Side-chain swaps in a minibinder against a DUF4760 protein

A tyrosine in a loop is the most distinctive residue of this site on a DUF4760 domain-containing protein from Pseudomonadota. The site also takes in neighboring strands and a helical surface bearing lysines. The binder was a 76-residue minibinder with two helices joined by a loop. No affinity measurements support what follows, since structures and outcomes alike are computed predictions.

Target sequence: MIDETKVTTEEYVAIYNATNAIFLGLLKEIRELSKKKPDAIMSAGKVSIINRVLEDLRLFLDKEPEGKFLDVLDDENLPQTSDSVLIMCQYETALKAFKNKYYRSYKIGQYASKQAWVTPEFLSEYQEYEEY

Starting binder sequence: SREAKIPEIKQIIKELIFLKNELKANQAALAATEAAAEQRNGYEQEIEDLKEEQQSIIDQIIDALQVLTQVIEELQ

Predicted starting complex, target first:
């Protein structure tokens, strides 16, 4: 029995698939900078680029318990690199929770299982696989 | 009984075909993601996840083949 409270949308899955790797690449870059220069002030250009990605992530993460307190980087009082990493790590945690919640394994038959994003479209297809 | 074995064999074969198609799709996704990773960072987690999924599909195929072999031997 599929838990109806753990269903997401194809729209949010598409945003996740388009954005997660881009975000993780940015986070990796800022982590490396933070190791070398933790107190350095982030450039306005970098903050702007990062915030566009964070806003895309918030479109679906702010509906999750793990995304309740997500904020973007301060673009008026530019943050230090170490503080930027702390904020971005909150998104990393929320992204992992999002995938763990909605990307699940389901039995397709007696012997086969499938890992899939649980969306209304998947639920329709899943019922077809169980018809024997 | 033999009559009960035939539907079971058909079901296992149908699920093996499904798993073969899933493995092909997974391998294509993994290859595409590895190609993208040559250009950008950030794909490390996705590659690991696809490899874990690949291994899971392979394990399911092995398990289903072992059951198929057993059922065929019992039929004879």
């Amino acid at each position: 029995m599929i838990d109806e409270t753990k269903v997401t949308t194809e729209e949010y899955v598409a945003i996740y698939n388009a954005t997660n790797a881009i975000f993780l690449g940015l986070l990796k870059e800022i982590r490396e900078l933070s190791k070398k220069k933790p107190d350095a002030i982030m450039s306005a250009g970098k903050v702007s680029i990062i915030n566009r990605v964070l806003e895309d992530l918030r479109l679906f993460l702010d509906k999750e318990p793990e995304g309740k307190f997500l904020d973007v980087l301060d673009d008026e009082n530019l943050p230090q690199t170490s503080d930027s990493v702390l904020i971005m790590c909150q998104y990393e945690t929320a992204l992992k929770a999002f995938k763990n919640k909605y990307y699940r394994s389901y039995k397709i038959g007696q012997y086969a299982s499938k890992q899939a994003w649980v969306t209304p479209e998947f639920l329709s297809e899943y019922q077809e696989y169980e018809e024997y | 009984s033999r009559e009960a074995k035939i539907p079971e064999i058909k079901q296992i074969i149908k699920e093996l075909i499904f798993l073969k198609n899933e493995l092909k799709a997974n391998q294509a996704a993994l290859a595409a993601t590895e190609a993208a990773a040559e250009q950008r960072n950030g794909y490390e987690q996705e590659i690991e996840d696809l490899k874990e999924e690949q291994q899971s599909i392979i394990d399911q195929i092995i398990d289903a083949l072992q059951v198929l072999t057993q059922v065929i031997e019992e039929l004879q």

In the starting model, the binder's first helix lay along the target loop from I108 to A112. Its second helix reached from the target's A21 and K28, past the strands, to Y111. Each variant was made from the best design so far, called the current lead, which at first was the starting design.

1. Next to the current lead, the Q11V+E44N variant was predicted to bind the target far worse, and it was dropped. The binder's Q11, in the first helix, had made no lasting contact, whereas E44, in the second, had formed a salt bridge with the target's K28. The variant could not be placed reliably on the target. Loss of the charge pair was a plausible cause, although the two swaps were not separated.

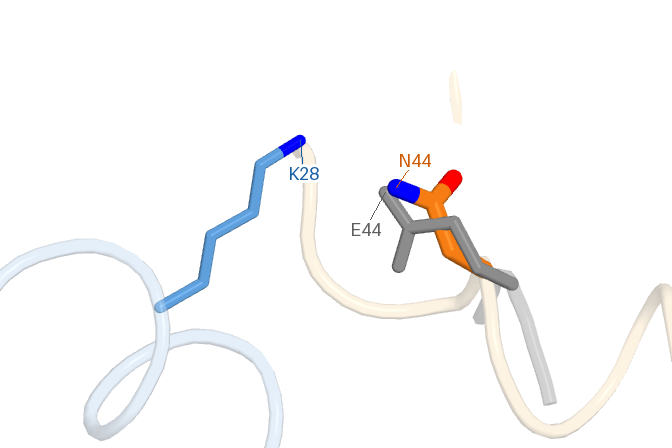
The E44N swap is shown with the old side chain in gray, the new one in orange and the target's K28 in blue. Dashes in these pictures mark polar contacts in a single prediction; the text counts only contacts that most of the models share.

2. Per the model, A37G probably enhanced recognition of the target, and this variant became the current lead. Neither alanine nor glycine at this position late in the first helix made a consistent contact with the target, so the contacts did not explain the gain.

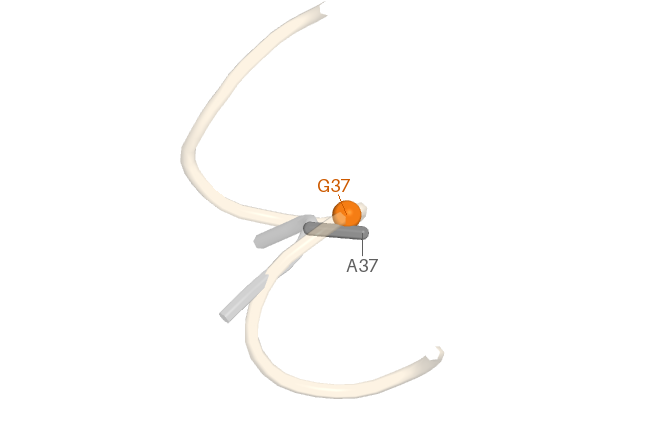
The A37G swap is shown, with no target residue near enough to draw.

3. The binder bearing N41Q was predicted to engage the target about as tightly as the current lead did, so N41 stayed. In the binder's loop, the asparagine had rested against the target's K28. Glutamine, one methylene longer, kept that contact and also reached the target's G25, hydrogen-bonding to its backbone. The cost of ordering a more flexible side chain may have offset the new bond.

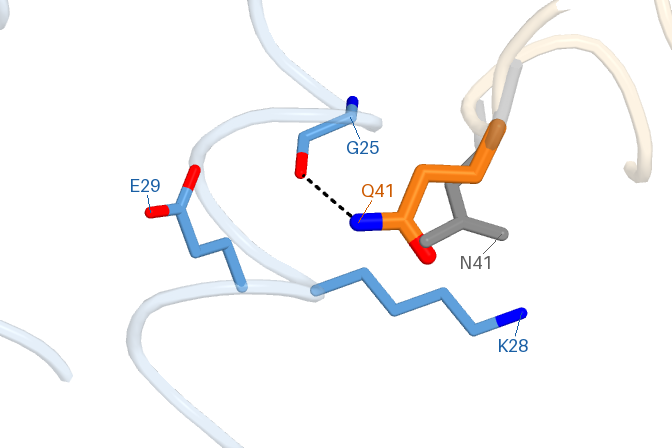
The N41Q swap is shown with the target's G25, K28 and E29.

4. Compared with the current lead, the I12R+L19A variant had far worse predicted binding and was set aside. From the first helix, I12 had lain against the target's Y111, and L19 against its A112. Neither replacement held a contact, and the binder adopted a different pose. These two hydrophobic residues probably helped seat the helix on the target loop, but their separate shares remained unknown.

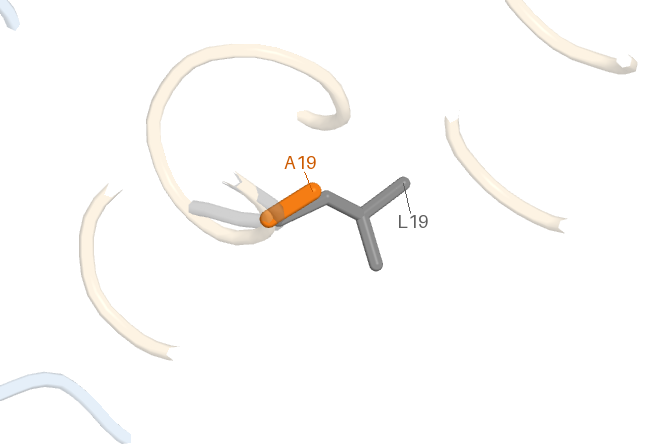
The L19A swap is shown with the old binder laid onto the new pose and no target residue near enough to draw.

5. According to the model, N41D+Y43W probably impaired recognition severely, and neither swap was kept. The binder's N41 had touched the target's K28, while Y43, early in the second helix, had leaned on the target's A21. No dependable arrangement emerged for the variant. Tryptophan may have been too bulky for this helical surface, or aspartate may have disturbed the binder's loop despite having a charge suited to lysine.

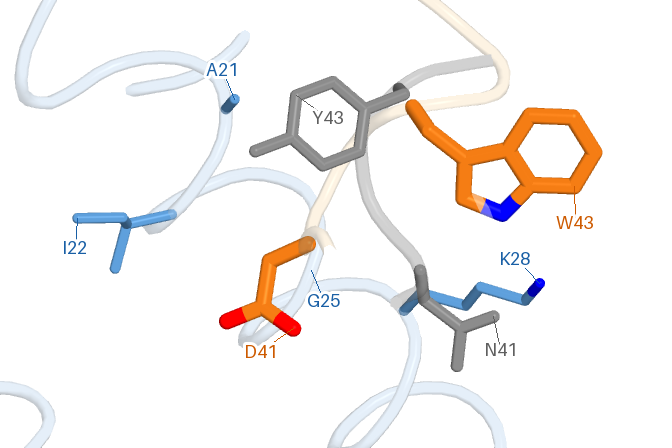
The N41D+Y43W swaps are shown with the target's A21, I22, G25 and K28.

6. The binder bearing F18V was expected to engage the target less tightly than the current lead did, so F18 remained. From the first helix, its ring had spanned the target's I108, A112 and K114, whereas valine only grazed I108. This patch apparently needed a large nonpolar side chain, and the short, branched valine could not cover it.

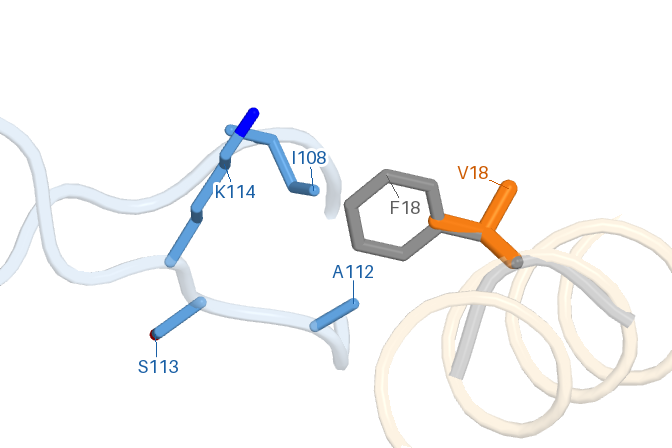
The F18V swap is shown with the target's I108, A112, S113 and K114.

7. Next to the current lead, the V67I variant bound about equally well in the model, and it was not adopted. Both valine and isoleucine at this second-helix position sat against the target's Y111. Either branched hydrocarbon seemed to suit the aromatic ring, with no evident benefit from the extra carbon.

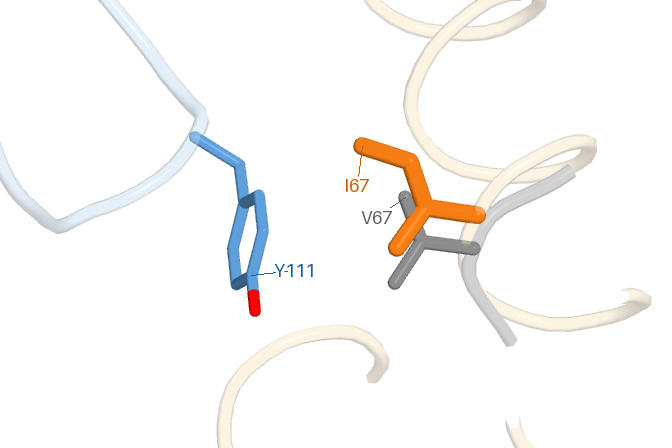
The V67I swap is shown with the target's Y111.

8. Per the model, E15F probably weakened recognition greatly, and the current lead stood. The binder's E15, in the first helix, had nestled against the target's G109, Q110, Y111 and A112, hydrogen-bonding to the backbone of the last three. With phenylalanine, the binder's placement became uncertain. A carboxylate can accept hydrogen bonds from several backbone NH groups in a loop, and a phenyl ring presumably could not stand in for it.

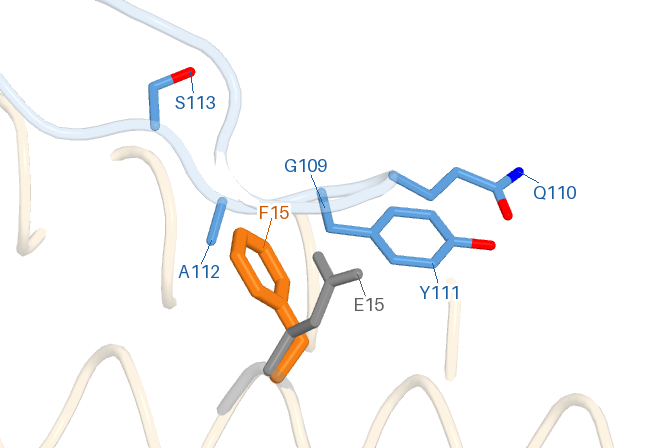
The E15F variant is laid onto the earlier design's pose, beside target residues G109 through S113.

9. The binder bearing E15M+Q60A was predicted to engage the target far less tightly than the current lead did, and it was discarded. E15 had bonded to the backbone of the target loop, and Q60, in the second helix, to that of the target's strand residue S113. The variant yielded no trustworthy complex. Losing both sets of polar groups was a likely reason, though the cost of Q60A itself could not be read from the pair.

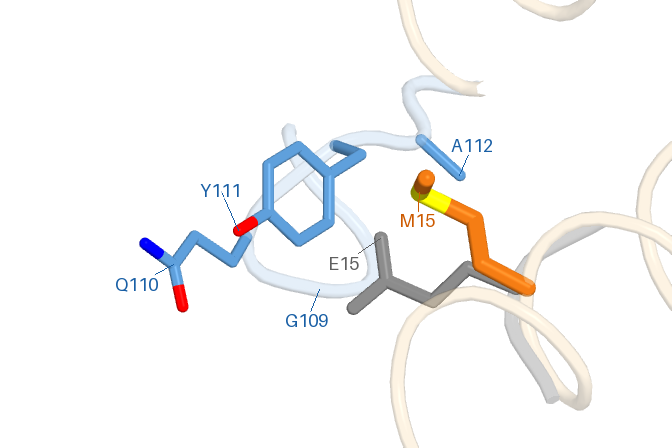
For E15M, the variant is laid onto the earlier design's pose, beside target residues G109 through A112.

10. Against the current lead, the E44R variant had far worse computed binding, so E44 was retained. The swap put a positive charge where glutamate had paired with the target's K28, and the model found no convincing way to seat the binder. Repulsion may have contributed, but loss of the salt bridge would account for both this result and the one involving neutral asparagine in variant 1.

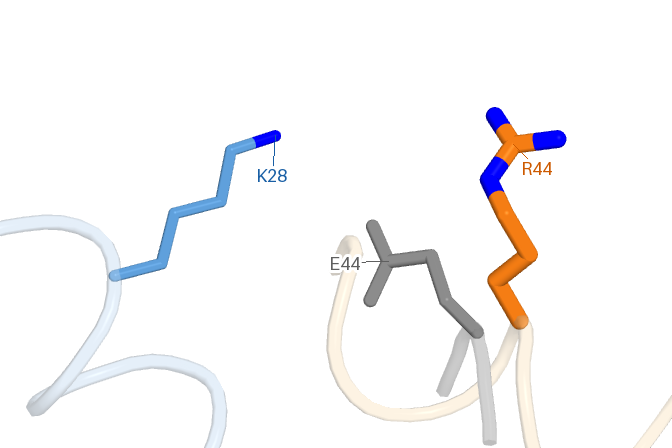
The E44R swap is shown with the target's K28.

11. In the model, E15Y+E53I probably impaired recognition severely, and the pair was rejected. Besides removing the carboxylate that held the target loop, it replaced the second helix's E53, which had hydrogen-bonded to the target's Y103 and lain against Y103 and Q115. The resulting pose was unreliable. Given variant 8, losing E15 may have been enough, leaving the effect of E53I unresolved.

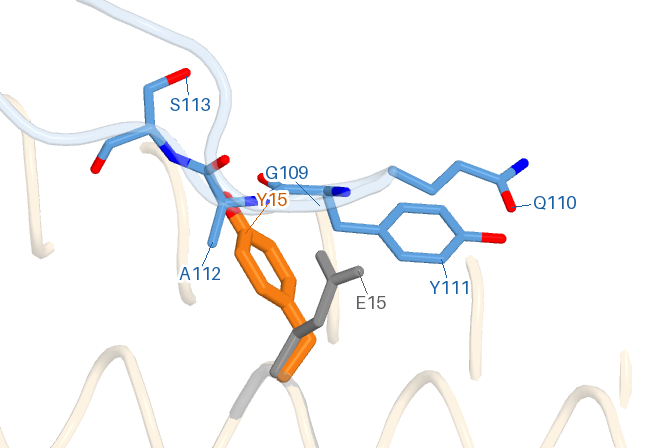
For E15Y, the variant is laid onto the earlier design's pose, beside target residues G109 through S113.

12. The binder bearing A29K+D63N was predicted to engage the target more tightly than the current lead did, and both swaps were carried forward with A37G. Binder position 29, in the first helix, had no regular partner on the target before or after. In the second helix, D63 had also lacked one, while N63 brushed the target's Y111. A neutral amide may suit the ring's surroundings better than a charge, but so faint a contact could not establish which swap helped.

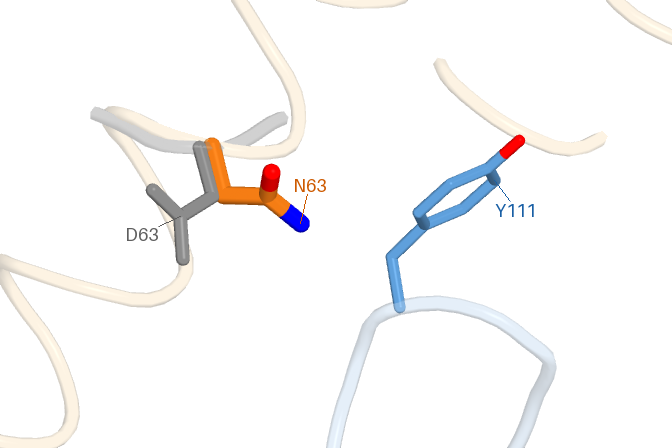
The D63N swap is shown with the target's Y111.

13. Next to the current lead, the E8H variant was predicted to bind better, and it took over as lead. E8, early in the binder's first helix, had only skimmed the target's Y111. Histidine both lay against that tyrosine and hydrogen-bonded to it. The gain probably arose because imidazole offers a flat surface together with polar nitrogens, matching the partly aromatic, partly polar character of tyrosine.

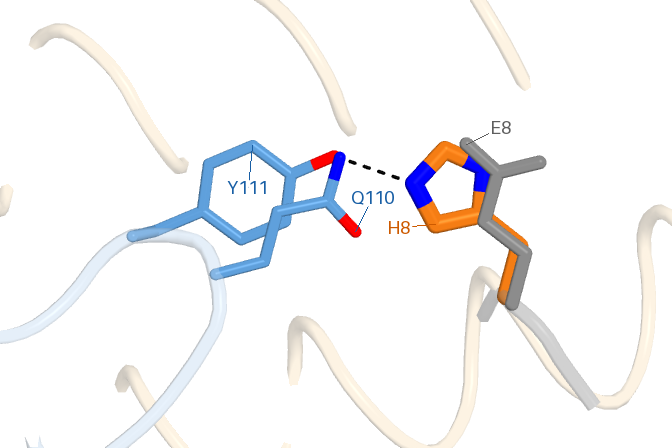
The E8H swap is shown with the target's Q110 and Y111.

14. Per the model, E15M alone probably impaired recognition greatly, so glutamate stayed. Where E15 had bonded to the backbone of the target's Q110, Y111 and A112, methionine left the binder without a credible placement. Methionine is flexible and close to glutamate in size, which pointed to the missing carboxylate as the fault it shared with the aromatic replacements.

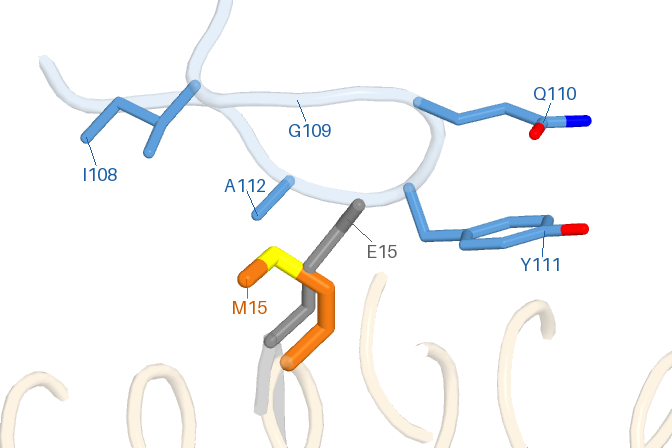
The E15M swap is shown with target residues I108 through A112.

15. The binder bearing P7A was expected to engage the target about as tightly as the current lead did, and P7 was left in place. Neither residue, near the start of the first helix, kept up any contact with the target. Alanine generally suits helices better than proline, but proline is often tolerated near a helix's beginning, which may explain the indifference.

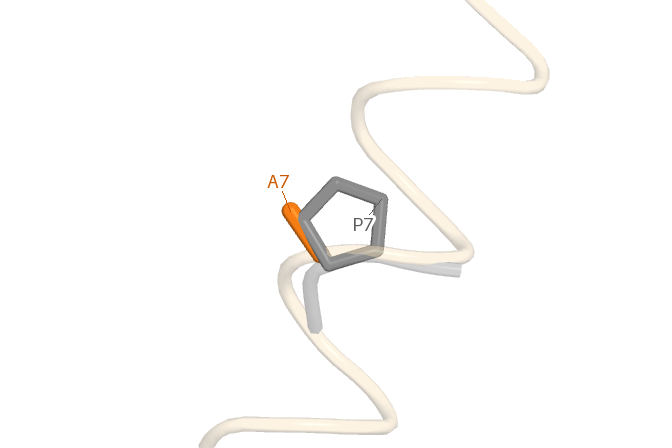
The P7A swap is shown, with no target residue near enough to draw.

16. Compared with the current lead, the Y43G+E53Q variant bound far worse in the model and was dropped. Glycine lost the contact that Y43 had made with the target's A21. Q53 only grazed the target's Y103 and Q115, without the hydrogen bond to Y103. The binder's unchanged N41 also parted from the target's K28, suggesting that the two second-helix swaps, singly or together, had loosened this end of the interface.

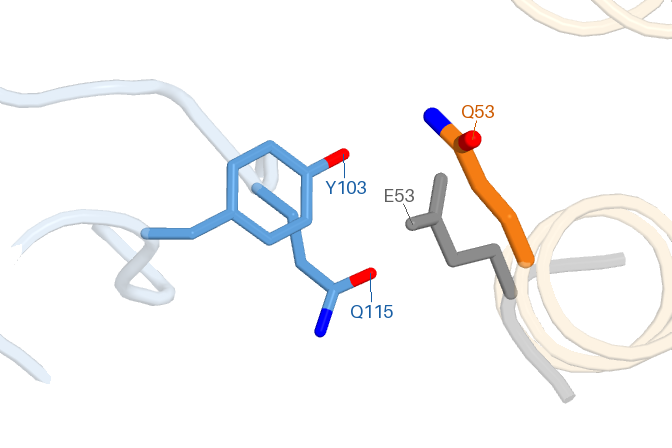
The E53Q swap is shown with the target's Y103 and Q115.

17. According to the model, E15V+Y43G probably weakened recognition severely, leaving the current lead unchanged. The swaps removed the side chains that had gripped the target loop and covered the target's A21, and no well-defined complex was predicted. The result fitted every other replacement of E15, although glycine may have added to the damage.

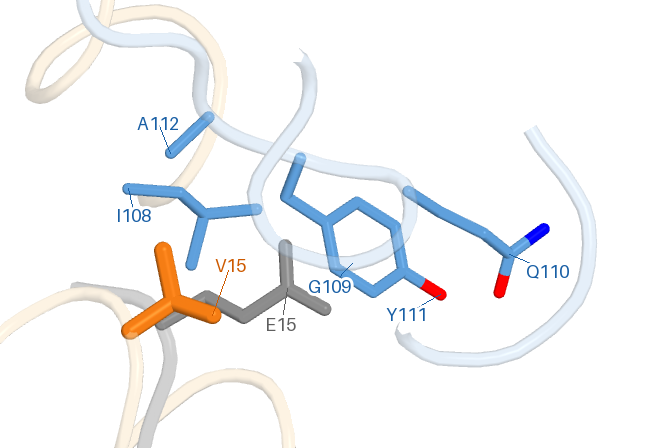
The E15V swap is shown with target residues I108 through A112.

The best design overall was variant 13, carrying E8H+A29K+A37G+D63N. Its predicted binding was far better than that of the starting design, and its interface was modelled with confidence.

Final binder sequence: SREAKIPHIKQIIKELIFLKNELKANQAKLAATEAAGEQRNGYEQEIEDLKEEQQSIIDQIINALQVLTQVIEELQ

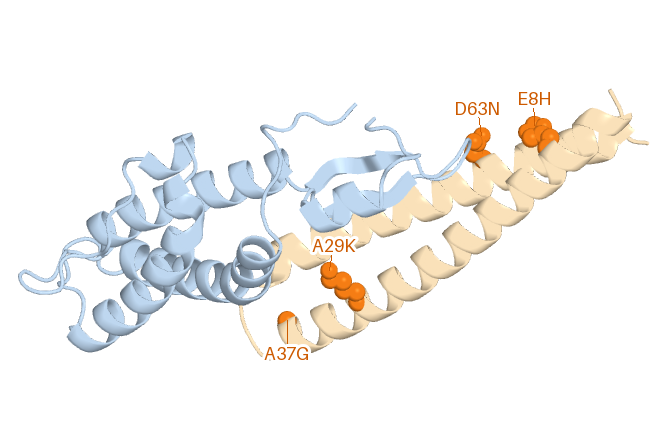
The whole final complex is shown with the target in pale blue, the binder in pale orange and the side chains that differ from the start as orange spheres.

Above all, the predictions favored glutamate at binder position 15, bonded to the backbone of the target's Q110, Y111 and A112, and glutamate at position 44, paired with the target's K28. They also favored a large nonpolar residue such as phenylalanine at position 18 and a hydrogen-bonding ring, histidine, at position 8. The binder's I12, A64 and V67 gave the target's Y111 nonpolar surroundings, with isoleucine about equally acceptable at 67, while L19 covered the target's A112.

Support for the binder's I12, L19, Y43, E53 and Q60, and for K29 and N63, came only from paired swaps, and the preference for G37 went unexplained. The binder's D49 formed a salt bridge with the target's K99, and E22 touched its K114, but neither was varied. The predictions argued most clearly against a hydrophobic or aromatic residue at binder position 15, a positive charge at 44 and a small side chain at 18.